Design review of a minibinder against a Coriobacteriia ABC transporter protein

The target is an ABC transporter ATP-binding protein from Coriobacteriia, or one domain of it.

Target sequence: MHIIDVSELTFGYTADPVLRGIDFCVEKGEACCITGENGSGKSTLLKVLLGELKGFKGKVELFGTPIDKLTDLTRIGYVPQASVMDKVAFPTTCCEMVCLGLYNDFGFIKVPRKKHIQKASTALKQMGLSTYINVPFNELSGGLQQRVMITRALINNPQLLILDEPTAGVDNDSKISFLDTLERIRKERDITTLLVSHELELVCRHVSFDATYKIDAGRMNRA

Starting binder sequence: MKKLSPKERKERLFEAFVKKAEIFKILKKILNSIGLMNEEEKVKENKEASDIYAEIQEILRNS

Predicted starting complex, target first:
């Protein structure tokens, strides 16, 4: 029944480990928060869970499958930090941004097709973004950009939603609006959720987590 | 006044289409860059995408 099952996870980019025997699990339908300071190993843990790092020791399973044998990563929705979105400097539309969630289905030439555009447009309408479908993403407020990114993360109806510092660098009203939207969606869709944040008090006020962990110098404990 | 044949126009539009695929690859790379892309890499990726975008606009303007 574990959606995420991590045991004794150890990893380092050098001989000096960044992750030092991480243990945790997340059950189907649960919401879990991982907190910690910058440099504690949060991003490295996320990279392992997203299949971006190899050479770790220990057990890392998603959906009951070892991460190195998992072939369908579309079962995971990912919402990156707001600061990553600042790097989109050219006029890609919100629809095109959401279509990136379907990238593996684009075919030989990797551009969205009519079916992808239709699916992305429908998803944006369902998120209350009808008027922004053809608007350049970089023209949106940070709060609206976050809503586009969660739309992208949800486009493949994932079983697991991972959010990486979704409130960092965002104004307070937009943080609250985003977290309230997340709580509503995860409950409505019964989505297993892992949220990584250094703002534990804020996120716990708006999202009902089943478990909260703190990572410190590569080690994780219940918070 | 330079006019393109229907065949030449189709070839230019296909070229633009293929270049758009390069932009989407770059965007996917940027959006999946979990904390590892330094400022120089960010500037490089954005410049590459912007240059490709400008090439597409030039192709479309001339077709």
């Amino acid at each position: 029944m574990h959606i995420i099952d991590v045991s004794e996870l150890t990893f380092g980019y050098t001989a000096d480990p960044v992750l030092r025997g991480i243990d945790f699990c997340v059950e189907k339908g649960e919401a879990c928060c991982i907190t910690g300071e910058n440099g504690s190993g949060k991003s490295t843990l996320l990279k392992v869970l997203l299949g971006e790092l190899k050479g770790f020791k220990g057990k890392v399973e998603l959906f009951g499958t070892p991460i190195d044998k998992l072939t369908d990563l579309t079962r995971i929705g990912y919402v990156p930090q707001a600061s990553v979105m600042d790097k989109v400097a050219f006029p890609t539309t919100c629809c095109e941004m959401v279509c990136l969630g379907l990238y593996n289905d684009f075919g030989f030439i990797k551009v969205p097709r009519k079916k992808h555009i239709q699916k992305a447009s429908t998803a944006l309408k369902q998120m209350g973004l009808s008027t922004y479908i053809n608007v350049p993403f970089n023209e949106l407020s940070g709060g609206l950009q976050q809503r586009v990114m969660i739309t992208r993360a949800l486009i493949n109806n994932p079983q697991l939603l991972i959010l990486d510092e979704p409130t960092a660098g965002v104004d307070n009203d937009s943080k609250i609006s985003f977290l309230d939207t997340l709580e509503r969606i995860r409950k409505e869709r019964d989505i297993t959720t892992l949220l990584v944040s250094h703002e534990l008090e804020l996120v716990c006020r708006h999202v009902s987590f089943d478990a909260t962990y703190k990572i410190d110098a590569g080690r994780m404990n219940r918070a | 006044m330079k006019k393109l044949s229907p065949k030449e126009r189709k070839e230019r539009l296909f070229e633009a289409f293929v270049k758009k695929a390069e932009i989407f690859k770059i965007l996917k790379k940027i959006l999946n860059s979990i904390g590892l892309m330094n400022e120089e890499e960010k500037v490089k990726e954005n410049k590459e995408a912007s240059d490709i975008y400008a090439e597409i606009q030039e192709i479309l303007r001339n077709s």

Every structure and binding effect described here is computed rather than measured.

The first variant makes V18Y and A21W in the binder's first helix, where V18 grazes target I109 and A21 rests against target K110. When these are introduced, the predicted complex is weaker. No reliable pose emerges, but two aromatic rings may crowd this target loop.

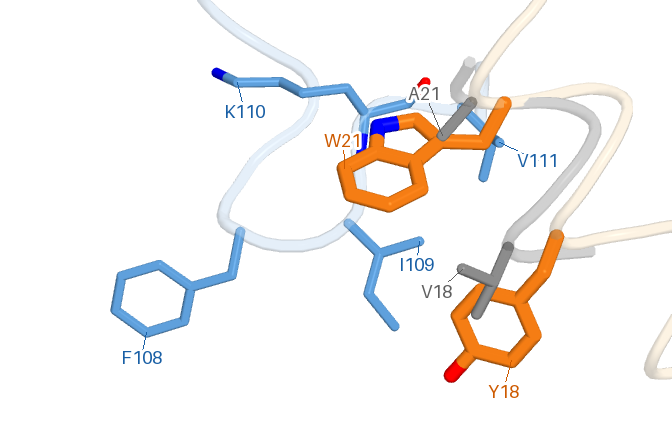
V18Y and A21W beside target I109, K110 and V111, with old side chains gray, new ones orange and target residues blue. Here and below, any dashes link polar atoms that lie close in one sampled model; the discussion ignores those that don't recur across predictions.

V18N comes with K42E, which replaces a second-helix lysine lying against target K87. With both in place, the binder is predicted to bind far worse. Its placement is uncertain, and either the charge reversal or a polar group beside target I109 could be responsible.

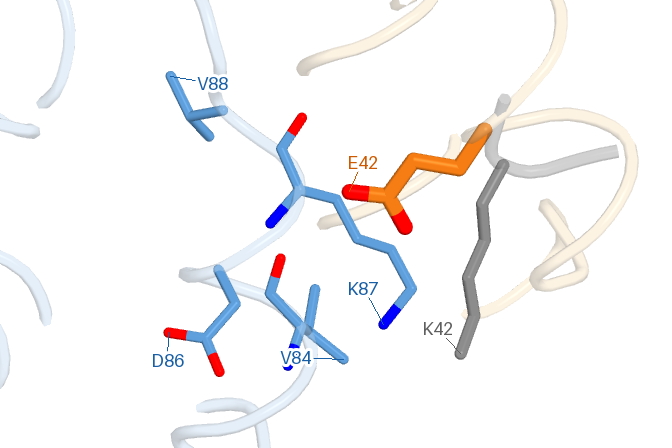
K42E, overlaid on the earlier pose, near target D86, K87 and V88.

F24Y and N46E alter a ring touching target E96, L100 and P112 and an amide hydrogen-bonded to the backbone of target K87 and A89. Computed affinity declines sharply from the starting design. No dependable structure results, though glutamate's inability to donate hydrogen bonds as asparagine does may contribute.

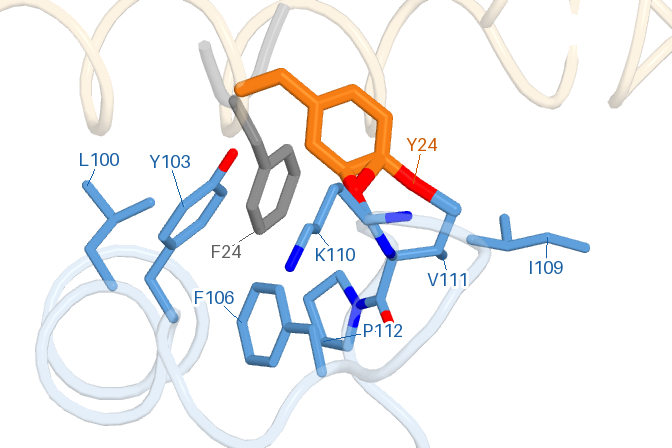
F24Y among target L100, Y103, F106 and P112.

A49M and Y53T change second-helix residues that meet target F90 and P91, respectively. The pair is expected to weaken the complex greatly. The new contacts are unresolved; methionine may be too long to fit beside target F90.

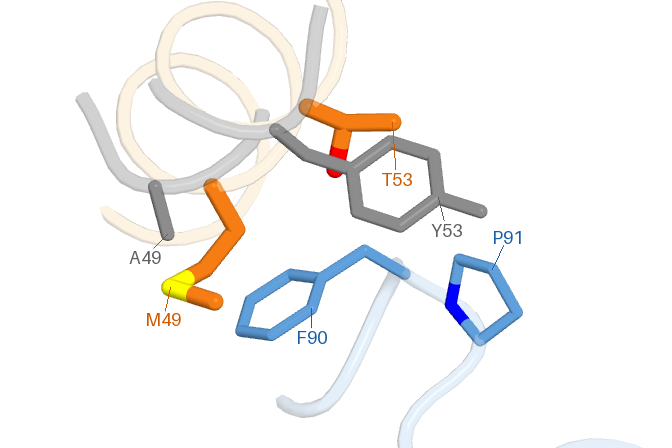
A49M and Y53T, overlaid on the earlier pose, beside target F90 and P91.

L36A trims a binder loop residue touching target K47, while N46E again replaces the backbone-binding amide. Binding is predicted to be much weaker, with no trustworthy pose. Both variants containing N46E fare badly, which casts suspicion on it without isolating it.

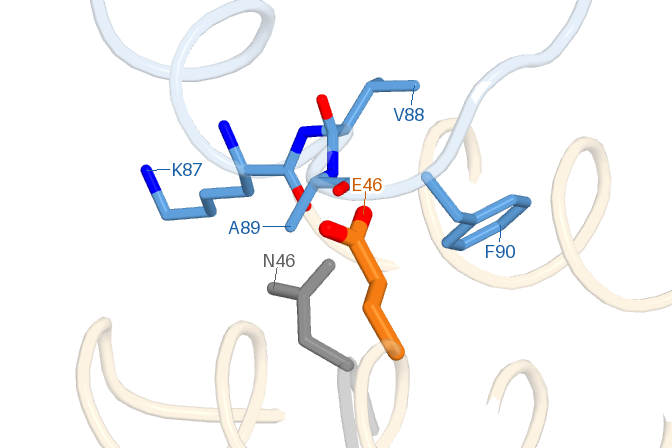
N46E, overlaid on the earlier pose, near target K87, A89 and F90.

L31Y replaces a leucine set against target M97, M149 and R152, and S50Y replaces a serine that just reaches target F90. With these introduced, the modelled complex is far tighter, and this variant becomes the current lead. Binder Y31 contacts target M97, L100 and M149, and its backbone hydrogen-bonds to target R152. Binder Y50 covers target A89, F90 and P91 and bonds to the A89 backbone. Binder N32 also gains a hydrogen bond to target R152, while binder K20 loses its salt bridge to target E96. The rings probably bury more nonpolar surface, though their shares cannot be separated.

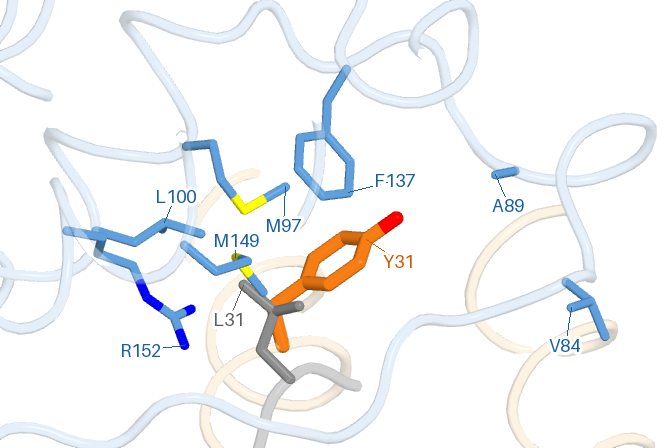
L31Y among target M97, L100, M149 and R152.

F24V shrinks the side chain against target E96 and P112, and A49F enlarges the one against target F90. The binder is predicted to bind far worse than the current lead and has no well-defined pose. A gap at position 24 and crowding at 49 are both plausible.

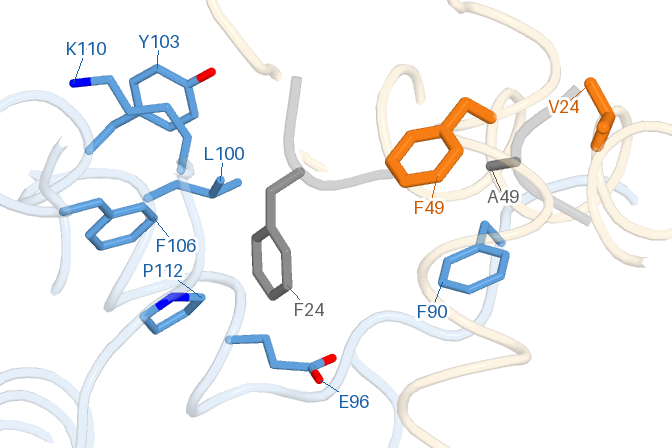
F24V and A49F, overlaid on the earlier pose, with target F90, E96 and P112.

F24Y returns with L27Q, which replaces a leucine touching target F90, T92 and L100. Predicted affinity declines from the current lead. Binder Y24 hydrogen-bonds to target E96 and binder Q27 to target T92, but position 27 loses target L100. The new bonds may not repay the cost of removing polar groups from water.

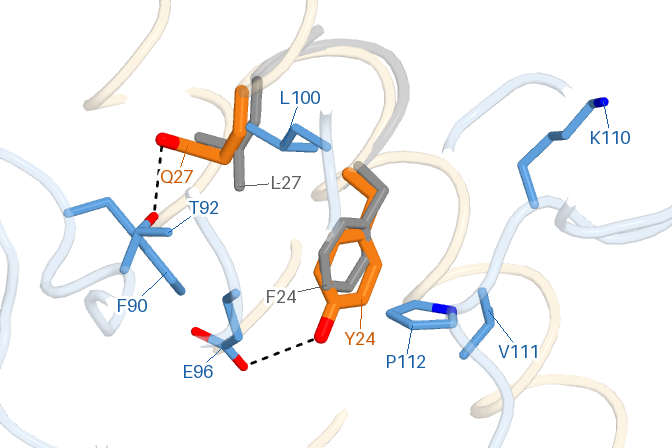
F24Y and L27Q with target F90, T92, E96 and L100.

I34A, Y50S and Y53L come together. Binder I34 nestles among target L46, K47, L50, E52 and Y78, while both tyrosines touch target F90. The set is expected to weaken the complex. All three smaller residues only skim the target, suggesting lost packing at both patches.

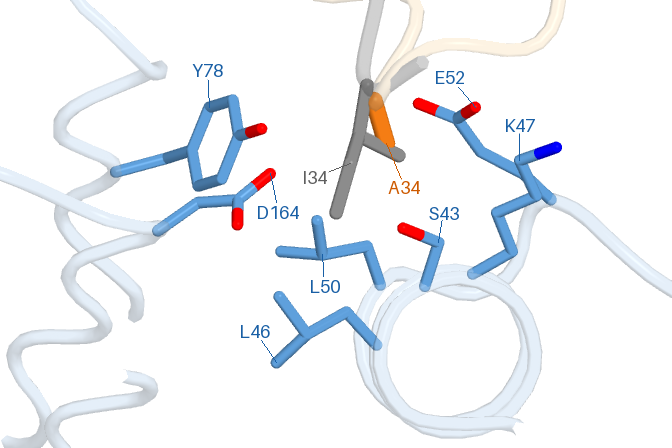
I34A among target L46, K47, L50, E52 and Y78.

V18T and F24W alter the light contact with target I109 and the ring against target E96 and P112. Binding is predicted to weaken greatly. No reliable pose shows why, but tryptophan may not fit where phenylalanine does.

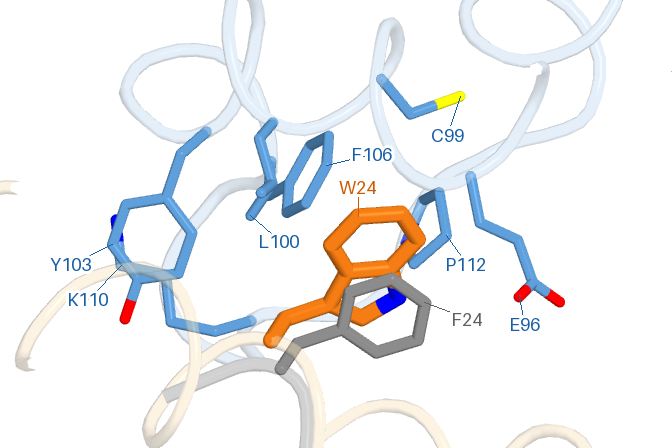
F24W near target E96, L100, F106 and P112.

Y31Q removes the ring against target M97, L100 and M149, and K42E replaces a lysine now lying along target M85. With both introduced, the computed complex is far weaker and its geometry uncertain. Glutamine probably suits the methionine-rich patch poorly, although K42E also appears in an earlier steep decline.

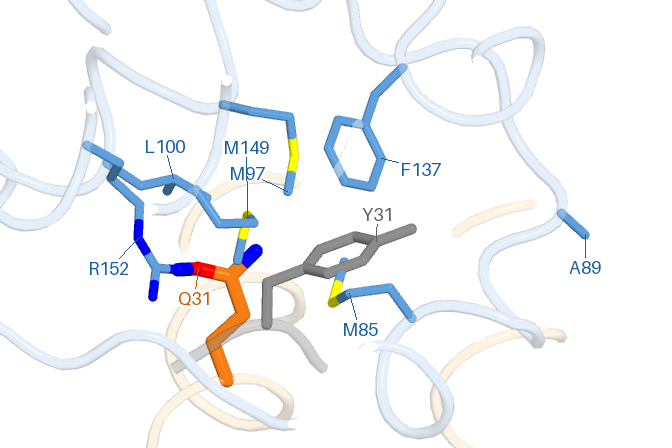
Y31Q among target M97, L100, F137 and M149.

Y31F and Y50F strip the hydroxyls from the rings facing target M97 and A89, respectively. The binder is predicted to bind far worse. Binder F31 leaves target L100 and picks up V84, M85 and V88, while binder F50 loses the bond to the target A89 backbone and retains only F90. At least one hydroxyl therefore seems important, perhaps for holding its ring in position.

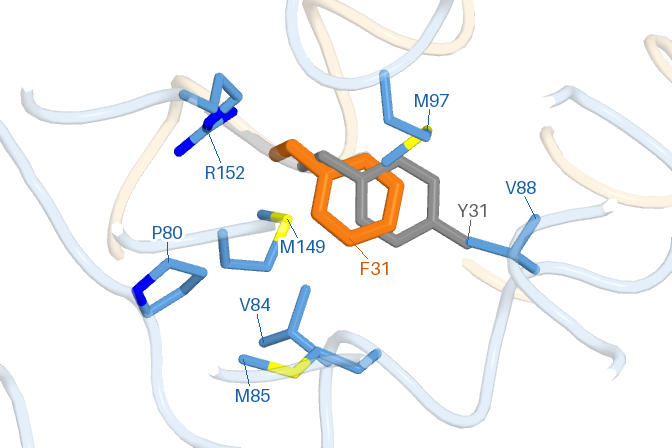
Y31F with target V84, M85, V88, M97 and M149.

Y31L, N32S and I34P change the ring against target M97, the amide bonded to target R152 and the isoleucine beside target Y78. Computed affinity falls below the current lead. Binder L31 loses target L100, binder S32 loses the hydrogen bond, and binder P34 loses target E52. These losses apparently outweigh gains elsewhere, including the restored salt bridge from binder K20 to target E96.

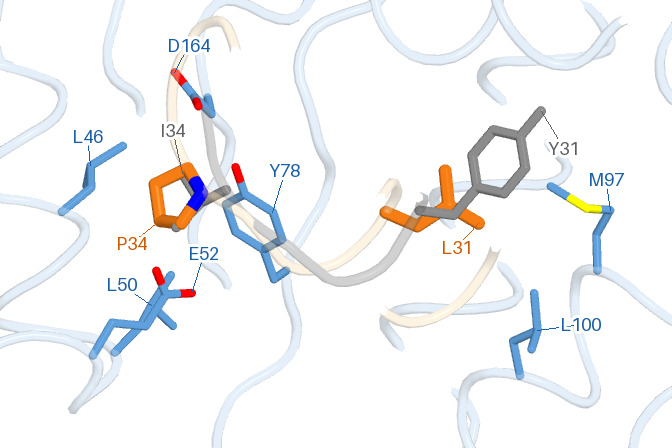
I34P and Y31L with target L46, L50, Y78, M97 and L100.

L27Q and A49L replace two residues touching target F90, with binder L27 also reaching target T92 and L100. They are expected to weaken the complex greatly. Binder Q27 bonds to target T92 but leaves F90, which binder L49 still touches. Added polarity on one side and bulk on the other may spoil the fit around that ring.

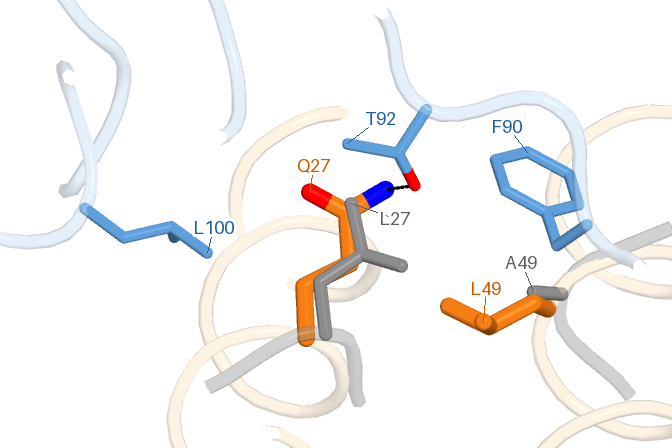
L27Q and A49L with target F90, T92 and L100.

A21G removes a methyl group touching target I109 and K110, and E45L changes a second-helix residue with no persistent target contact. The pair is predicted to strengthen binding and is carried into the current lead. Binder G21 only brushes the target and L45 still makes no lasting contact, but binder V18 and K25 now settle against target I109 and K110, respectively. Glycine may let the helix sit closer; the contacts do not explain any contribution from L45.

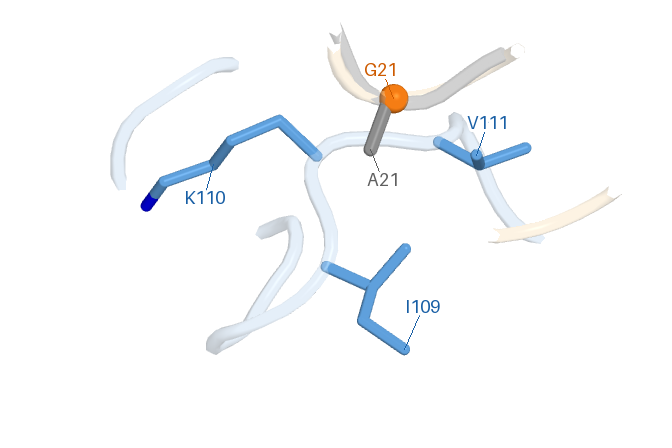
A21G beside target I109, K110 and V111.

K28Y, L36S and Y53Q replace residues touching target Y103, Q81 and F90, respectively. When they are introduced, the predicted complex is tighter, and all three are kept. Each retains its partner, and binder S36 now hydrogen-bonds to target Q81. That bond or the aromatic pairing of binder Y28 with target Y103 could account for the gain, but neither is tested alone.

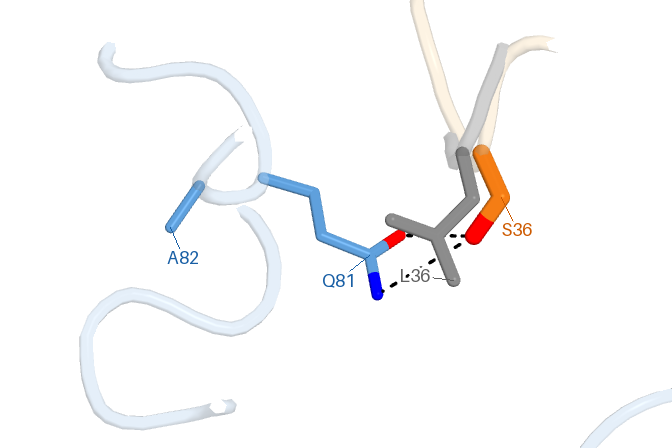
L36S beside target Q81 and A82.

This variant ranks best overall and is predicted to bind far better than the start. It carries A21G, K28Y, L31Y, L36S, E45L, S50Y and Y53Q.

Best binder sequence: MKKLSPKERKERLFEAFVKKGEIFKILYKIYNSIGSMNEEEKVKLNKEAYDIQAEIQEILRNS

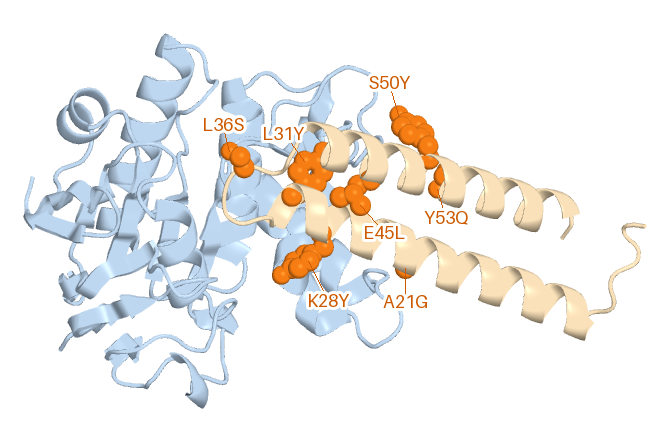
The whole final complex, with the target pale blue, the binder pale orange and side chains that differ from the start as orange spheres.

The predictions favor tyrosines at binder positions 31 and 50, one against target M97, L100 and F137, the other spanning target A89 to P91 and bonding to its backbone. Around them, they favor nonpolar packing from binder F24, L27 and I34, with binder N46 bonding to the target backbone and binder K42 meeting target S83 and M85. Small residues appear to suit binder position 49, against target F90, and position 21, near where binder F14, F17 and V18 engage target I109. Binder Y28, S36 and Q53 are favored as a set.

The predictions disfavor variants with bulk at binder positions 21 or 49, glutamate at 42 or 46, glutamine at 27 or 31, replacements for V18, F24 or I34, or phenylalanine at both 31 and 50. Because every variant combines substitutions, these preferences remain inferences. An added hydrogen bond does not ensure better predicted binding to this target, particularly when it comes at the expense of nonpolar packing.